The starting design was an antibody Fv set against a DUF86 domain-containing protein from the TACK group of archaea. All structures and binding outcomes described here were predicted by computation, and none came from an assay.

Target: MTKVDKQIVEEFLKEALEAIDEIESIVNTEESTFIRDRRARFSLRYSIVLAVEALADIAVAILEKDFNQVAETYREAFIKLAENTVINLSTAREMAKLASLRNIIVHRYWTVDDLKIYEEAKKGGVEVLRKFIQEVKQYIETKDP

Starting design: VH: EVKLLESGPGLVQPSQTLSLTCTVSGFDLEYSSVSWVRQPPGKGLEWIAAISQEGDKYYNSALKSRLSINRDTSKSQVFLKMNSLQTEDTAIYFCTRLHLNSDGYYWGPGTMVTVSS VL: DIQMTQSPPSLSASLGDKVTITCQASQDVGDLLAWYQQKPGKAPRQLIRYADDLDLGTPSRFSGSGSGRDFSFSISNVASEDIASYYCLQLSGDPTFGAGTKLEIK

This is the structural model for those sequences.
Amino acid sequence: MTKVDKQIVEEFLKEALEAIDEIESIVNTEESTFIRDRRARFSLRYSIVLAVEALADIAVAILEKDFNQVAETYREAFIKLAENTVINLSTAREMAKLASLRNIIVHRYWTVDDLKIYEEAKKGGVEVLRKFIQEVKQYIETKDP
Amino acid sequence: EVKLLESGPGLVQPSQTLSLTCTVSGFDLEYSSVSWVRQPPGKGLEWIAAISQEGDKYYNSALKSRLSINRDTSKSQVFLKMNSLQTEDTAIYFCTRLHLNSDGYYWGPGTMVTVSS
Amino acid sequence: DIQMTQSPPSLSASLGDKVTITCQASQDVGDLLAWYQQKPGKAPRQLIRYADDLDLGTPSRFSGSGSGRDFSFSISNVASEDIASYYCLQLSGDPTFGAGTKLEIK
Repeated sequence: MTKVDKQIVEEFLKEALEAIDEIESIVNTEESTFIRDRRARFSLRYSIVLAVEALADIAVAILEKDFNQVAETYREAFIKLAENTVINLSTAREMAKLASLRNIIVHRYWTVDDLKIYEEAKKGGVEVLRKFIQEVKQYIETKDP
Repeated sequence: EVKLLESGPGLVQPSQTLSLTCTVSGFDLEYSSVSWVRQPPGKGLEWIAAISQEGDKYYNSALKSRLSINRDTSKSQVFLKMNSLQTEDTAIYFCTRLHLNSDGYYWGPGTMVTVSS
Repeated sequence: DIQMTQSPPSLSASLGDKVTITCQASQDVGDLLAWYQQKPGKAPRQLIRYADDLDLGTPSRFSGSGSGRDFSFSISNVASEDIASYYCLQLSGDPTFGAGTKLEIK
């Protein structure tokens, strides 16, 4: 059985899903519309930060409560989830890349290309975020029917 | 196709002000930053300034008192000024995009600036 | 400022060798590190982002590793077109390059 607080996980899942819905809404607009909309550019950066932070908080909670492990970075947290078979390794690698993107946005936002963020989120980035959620939910359901 | 091209004076005397222009094409300054990086002859690379997609300005702390970066987004140009030139400022000056989330091939060819009396 | 200590300053290799270059940051930079190649007389080119992620068009014989403060860059099966200077760049703080490593073929 899991020891993680499921209400805390649900709160972080709600935050992540709201951010993911915002990301999806932005990248479903046309590229030319996105480029011209400064509010959309700001919102896309921030929504990615919110999504990654919420999902990383879930990862840290599971590692601490169910595996008595500590992660020093978000990237490490996602990789350790895969090492403990909570999520697939391919999902963990993609989430680690998103943690890297979150880090550069937070530390040096001017070293990101906003159009590239739009393109990658549209191509498959939203799907990666949702797949992580699905795999975490499966883990909890499998351990706590 | 993304391109950056530097232009500058070539030869400048000590104590004068350097003015450099970077002209860009294939991307818009409103969603991508531009940096200036210099390389003294036979030496390594030194980042000196950047202007962000939001127009925020960043300077190498050792040089900040002598630097000014500006842009004209309608002309796709970025401008760098450096006051109080010394011979140690002799270098190739590049403009570039220093972005970790995209392919970082896009550097200008550089412009040589020689500071000599 | 974050200082990047890069070594060695120069390397001499035979064709087909494996070479390794290191960079050490004065403080934790996470994975916000890139590796650059500069061929003689040319502008630099980024080869690797996020410490270990090859940019599009970078040959697979190039690799990077590390996080935090200690980073490595390797070229397996060195070829004549790899004659260049190589630089690390951190982007956690104000950008700073390592001092560079000149690779020559003996």

With residues numbered sequentially along each chain, the Fv sat over the target loop from R108 to D113 and its neighbouring helices. Heavy-chain S33, W47, A50, S52 and Y58 joined light-chain P95 to surround target W110. On either side, acidic binder residues met target arginines. This Fv was the first working design, and each variant was built from and compared with the working design of the time.

The first substitution, light-chain L32S, replaced a CDR-L1 leucine that lay against target N103, I104 and H107. Predicted binding was essentially unchanged, and the leucine stayed. The serine only grazed I104, which suggested that the lost packing had contributed little overall.

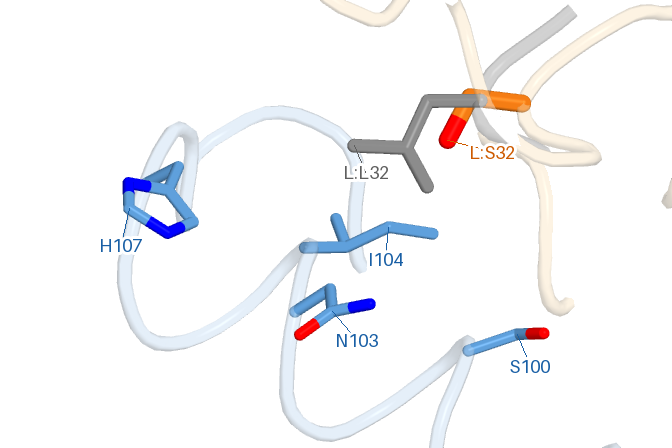
Light-chain L32S near target S100, N103, I104 and H107, with the old side chain gray, the new one orange and target residues blue. Dashes in these pictures mark polar contacts in a single prediction; a bond that most other predictions lack is treated as absent in the text.

In CDR-L3, light-chain D94P and P95L changed an aspartate paired with target R108 and a proline touching target W110. The pair was predicted to impair binding and was dropped. The leucine still reached W110, but the salt bridge was gone, and heavy-chain S52 and Q53 lost hydrogen bonds to the target. Moving a proline may have reshaped the loop, though neither substitution was tested alone.

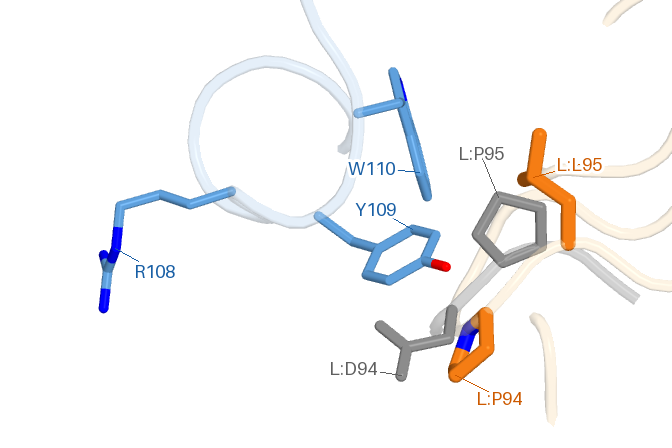
Light-chain D94P and P95L beside target R108, Y109 and W110.

Heavy-chain H99Y came with light-chain S92Y. The CDR-H3 histidine had rested on target T111, V112 and D113, while the CDR-L3 serine hardly reached target H107 and R108. The predicted effect was positive, and both tyrosines entered the working design. Heavy-chain Y99 kept the histidine's partners, and light-chain Y92 lay against H107 with a backbone hydrogen bond to R108. The added aromatic surface may have outweighed a lost salt bridge between heavy-chain R97 and target D113, but the credit could not be divided.

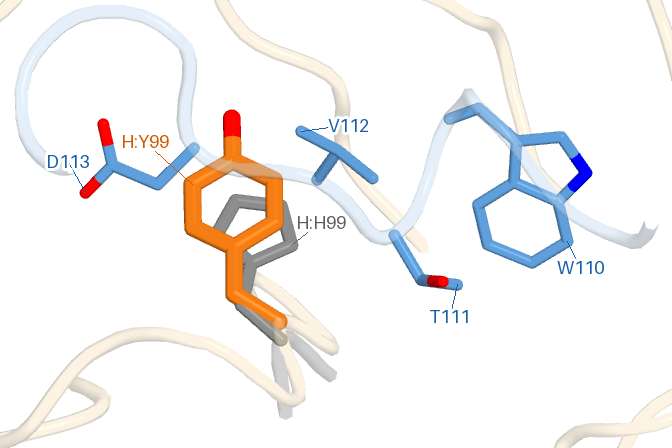
Heavy-chain H99Y with target W110, T111, V112 and D113.

The next variant combined heavy-chain N101H and light-chain Y50H. The CDR-H3 asparagine had touched target L101, V112 and D113 and hydrogen-bonded to the D113 backbone, and the CDR-L2 tyrosine had covered target S100 and I104. Together they were predicted to impair binding, so neither was kept. Light-chain H50 held the same contacts, whereas heavy-chain H101 left the loop and bonded to target E120, possibly a poor exchange.

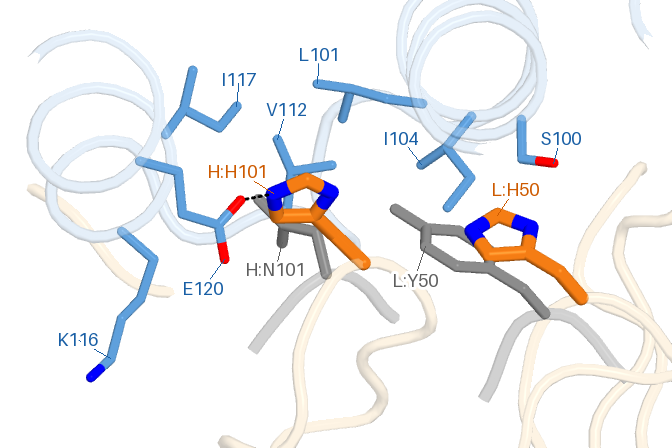
Heavy-chain N101H and light-chain Y50H among target S100, L101, I104, V112 and E120.

Heavy-chain Y58R placed arginine where a CDR-H2 tyrosine had flanked target W110. The predicted effect was negative, and the tyrosine remained. The arginine gave up that packing and lay near target R108, while heavy-chain W47 lost its contact with W110 and heavy-chain S52 parted from target Y109. Repulsion between the positive charges probably unsettled the pocket.

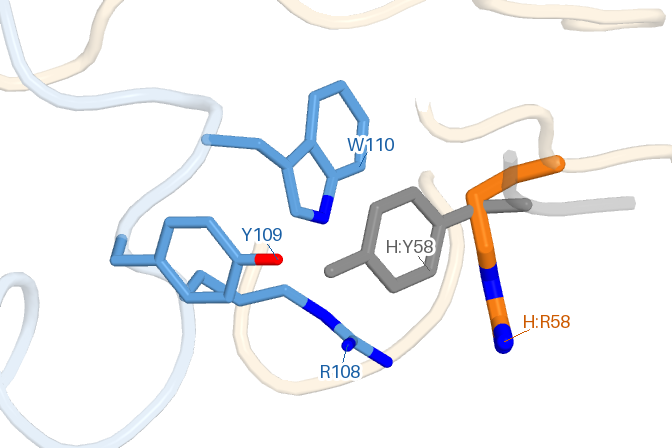
Heavy-chain Y58R near target R108, Y109 and W110.

Heavy-chain S52N and D103K were made together. The CDR-H2 serine had touched target Y109 and W110 and hydrogen-bonded to Y109, whereas the CDR-H3 aspartate had no lasting contact. This variant was predicted to impair binding and was set aside. Heavy-chain N52 touched only W110, and the lysine found no stable partner. The larger amide may have fitted poorly beside Y109, although the charge reversal could also have mattered.

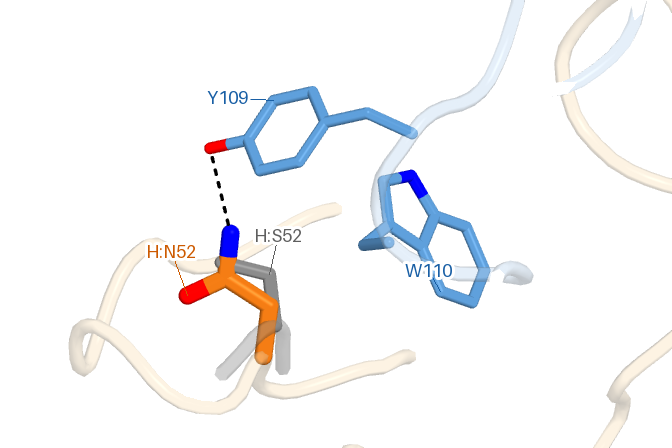
Heavy-chain S52N with target Y109 and W110.

Heavy-chain D56N neutralized another CDR-H2 residue that hydrogen-bonded to target Y109. Its predicted effect was neutral, leaving the working design as it was. Asparagine made the same bond, which therefore seemed not to need a charge. Nearby, heavy-chain Y58 gained a bond to Y109, and heavy-chain E54 lost its salt bridge to target R38.

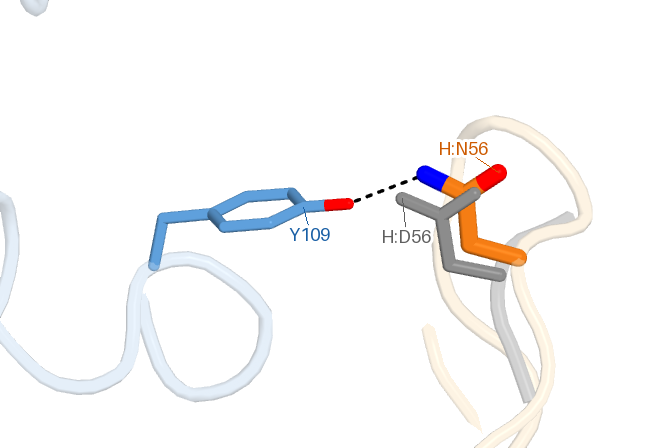
Heavy-chain D56N beside target Y109.

Heavy-chain Y58L exchanged the tyrosine flanking target W110 for an aliphatic residue. Little change in binding was predicted, and it was not adopted. Leucine also leaned on W110, implying that an uncharged hydrophobic side chain could serve here without a ring.

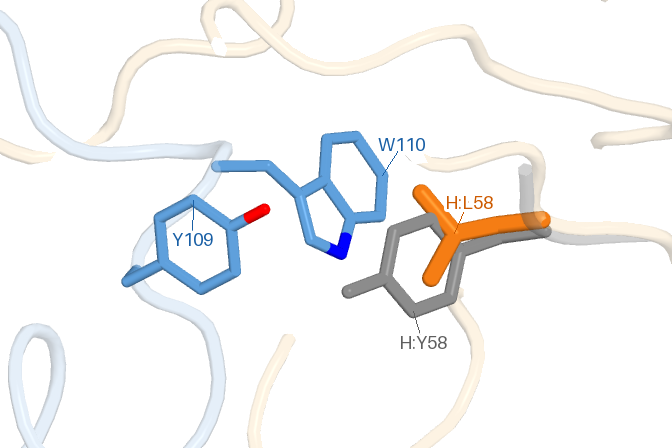
Heavy-chain Y58L with target Y109 and W110.

Heavy-chain E54Y and Y99K altered two loops at once. The CDR-H2 glutamate had formed salt bridges with target R38, R41 and R45 and touched F42 and Y109, and the tyrosine had lain along target T111 to D113. The predicted effect was strongly negative, and the variant was discarded. Heavy-chain Y54 kept the packing but none of the salt bridges. The lysine bonded to the target V112 backbone but left T111, and heavy-chain L100 lost its backbone bond to T111. Disruption at both sites likely explained the size of the loss.

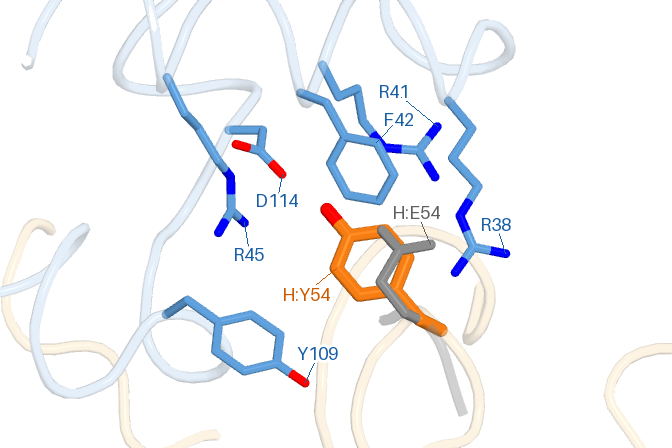
Heavy-chain E54Y among target R38, R41, F42, R45 and Y109.

Heavy-chain A50I enlarged a CDR-H2 alanine in contact with target W110. It was predicted to impair binding, so alanine stayed. Isoleucine touched W110, but heavy-chain W47 and S52 and light-chain P95 no longer did. The branched side chain apparently kept the tryptophan from settling into its pocket.

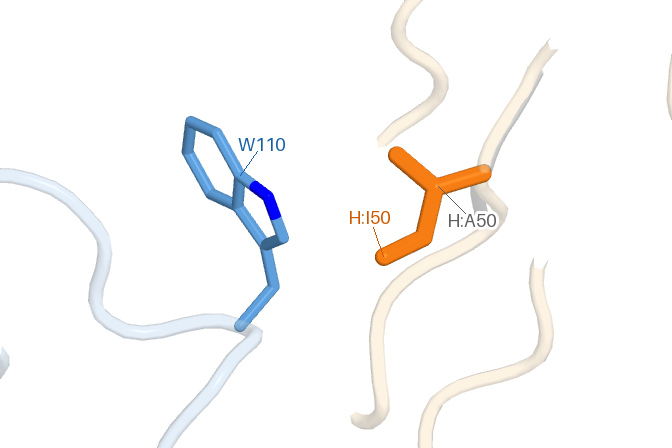
Heavy-chain A50I next to target W110.

Light-chain Y92D replaced the tyrosine that rested on target H107 and bonded through its backbone to R108. Binding was predicted to stay about the same, and the tyrosine was retained. Aspartate only brushed those residues, and light-chain D52 lost its salt bridge to target R75. The contacts did not explain this tolerance, but the ring seemed dispensable.

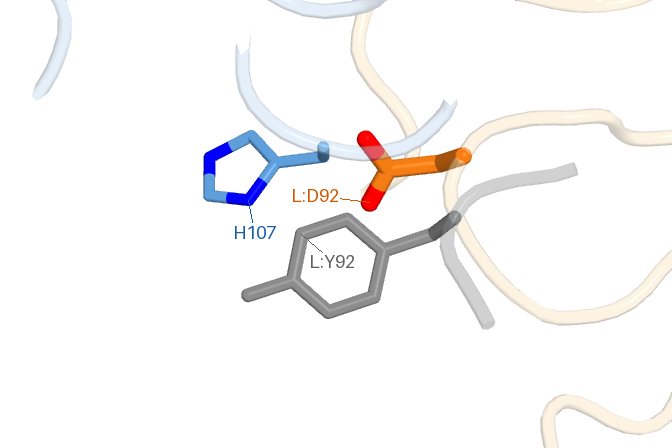
Light-chain Y92D beside target H107.

In CDR-H1, heavy-chain Y31W enlarged a ring lying on target I35 and R41. The predicted effect was negligible, and the substitution was not carried forward. Tryptophan met the same two residues, so its extra surface presumably went unused.

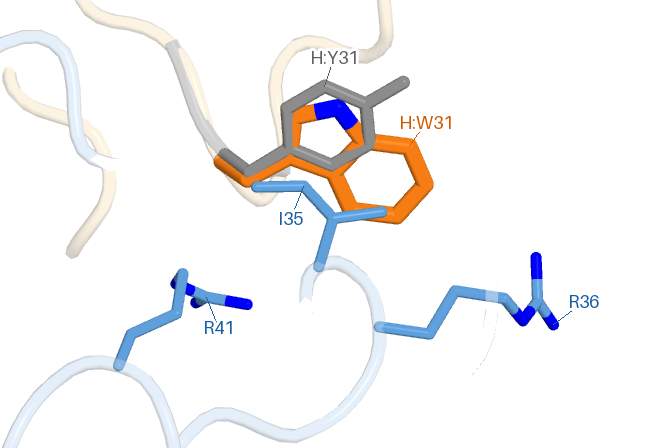
Heavy-chain Y31W near target I35, R36 and R41.

Heavy-chain N101Q was paired with light-chain D31N. The asparagine had touched target L101, V112 and D113, and the CDR-L1 aspartate had made a salt bridge to target R75 and a hydrogen bond to S100. The combination was predicted to impair binding and was rejected. Glutamine kept the bond to the D113 backbone but left L101, while light-chain N31 kept its S100 bond but lost R75. Heavy-chain E54 also lost its salt bridges to target R38 and R41. Weaker charge pairing was a plausible cause, though it could not be assigned to one substitution.

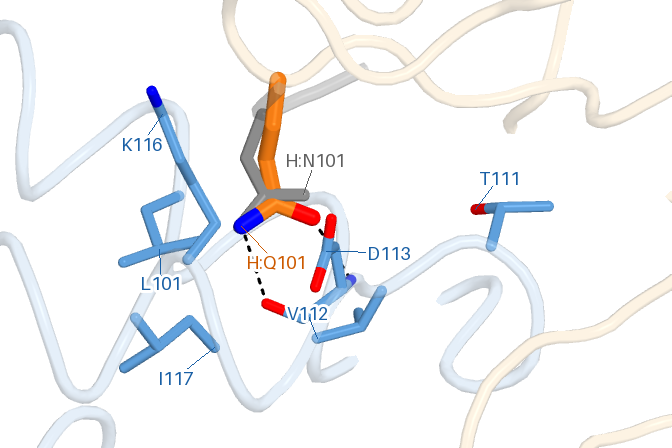
Heavy-chain N101Q with target L101, T111, V112 and D113.

Heavy-chain Y31M and A50I changed the tyrosine on target I35 and R41 along with the alanine on target W110. They were predicted to impair binding severely, and the working design stood. Methionine reached only I35, and isoleucine again touched W110 as heavy-chain W47 lost it. Heavy-chain E54 also lost its salt bridge to R41. Since A50I alone had cost less, the methionine probably added to the damage in this setting.

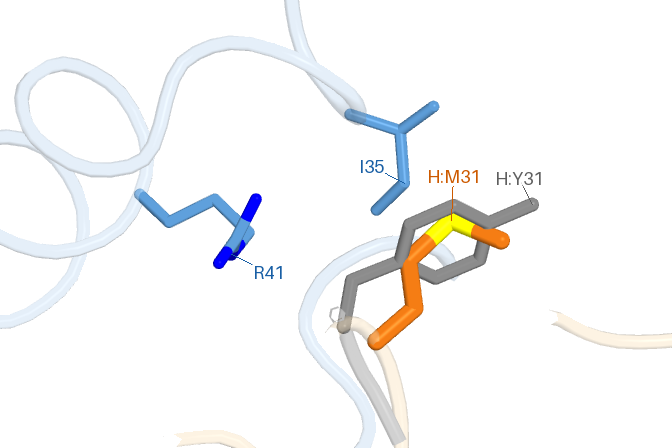
Heavy-chain Y31M beside target I35 and R41.

Heavy-chain E54W put an indole in place of the glutamate that paired with target R38, R41 and R45. The predicted effect was negative, so glutamate was kept. Tryptophan lay against target R38, F42 and Y109 without salt bridges, and heavy-chain S52 and Q53 lost hydrogen bonds to the target loop. As with tyrosine here, aromatic packing seemed a poor replacement for negative charge.

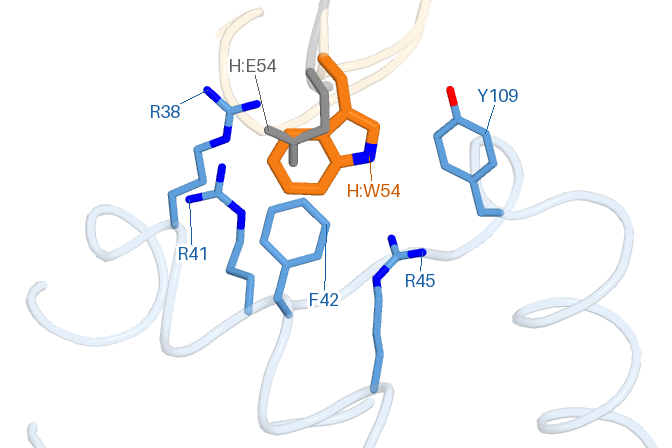
Heavy-chain E54W among target R38, R41, F42, R45 and Y109.

Heavy-chain Y58M and light-chain P95V changed two residues that bordered target W110. No appreciable effect on binding was predicted, and neither was adopted. Both new side chains still touched W110, consistent with these parts of the pocket accepting more than one hydrophobic shape.

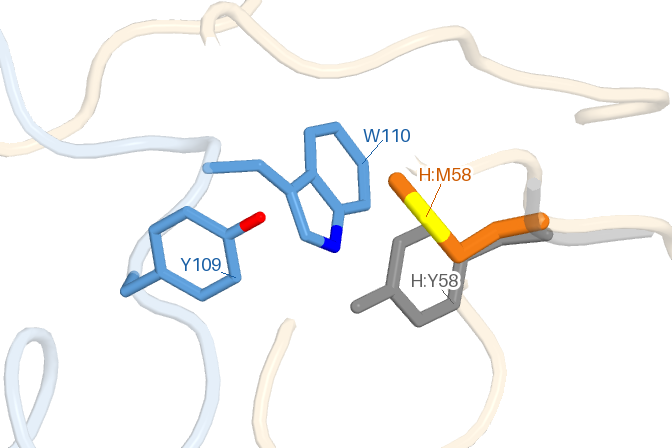
Heavy-chain Y58M with target Y109 and W110.

Light-chain L91F replaced a CDR-L3 leucine that touched target T111. It was predicted to improve binding and joined the working design. Phenylalanine kept T111 and also reached target I104, which light-chain Y50 ceased to touch. The larger ring probably filled the space between the target's helix and loop more completely.

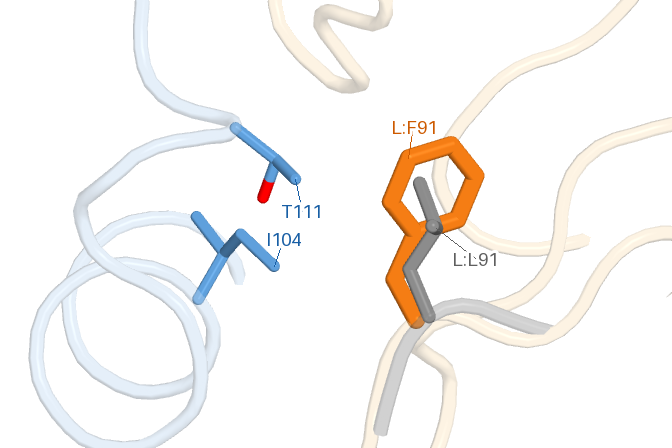
Light-chain L91F with target I104 and T111.

The best design overall thus carried heavy-chain H99Y with light-chain L91F and S92Y, which together were predicted to improve binding greatly over the start.

Final design: VH: EVKLLESGPGLVQPSQTLSLTCTVSGFDLEYSSVSWVRQPPGKGLEWIAAISQEGDKYYNSALKSRLSINRDTSKSQVFLKMNSLQTEDTAIYFCTRLYLNSDGYYWGPGTMVTVSS VL: DIQMTQSPPSLSASLGDKVTITCQASQDVGDLLAWYQQKPGKAPRQLIRYADDLDLGTPSRFSGSGSGRDFSFSISNVASEDIASYYCLQFYGDPTFGAGTKLEIK

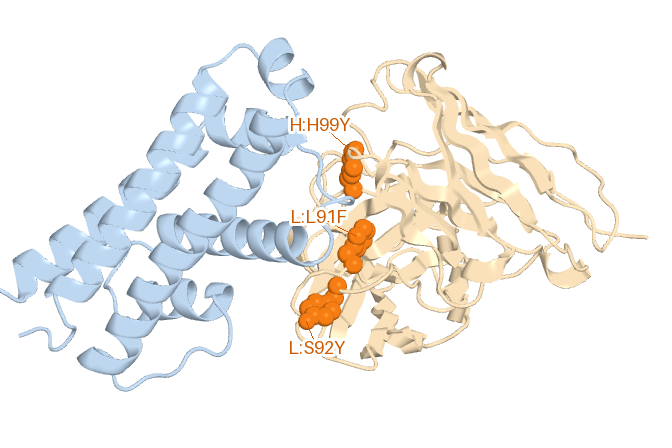
The whole final complex, with the target pale blue, the binder pale orange and the side chains that differ from the start as orange spheres.

The predictions favored a binder that enclosed target W110 and held the loop around it. That meant a small residue at heavy-chain 50, an uncharged hydrophobic one at heavy-chain 58, and hydrogen bonds to target Y109 from serine at heavy-chain 52 and aspartate or asparagine at heavy-chain 56. Heavy-chain Y99, L100 and N101 followed target T111 to D113, with the latter two binder residues bonding to its backbone, and phenylalanine at light-chain 91 spanned target I104 and T111.

Around this core, the predictions favored glutamate at heavy-chain 54 facing target R38, R41 and R45 and, less certainly, aspartate at light-chain 31 facing target R75. Light-chain 32 and 92 tolerated smaller polar residues. The changes to avoid were bulk at heavy-chain 50, positive charge beside target R108, and aromatic rings in place of the acid that met the arginine cluster.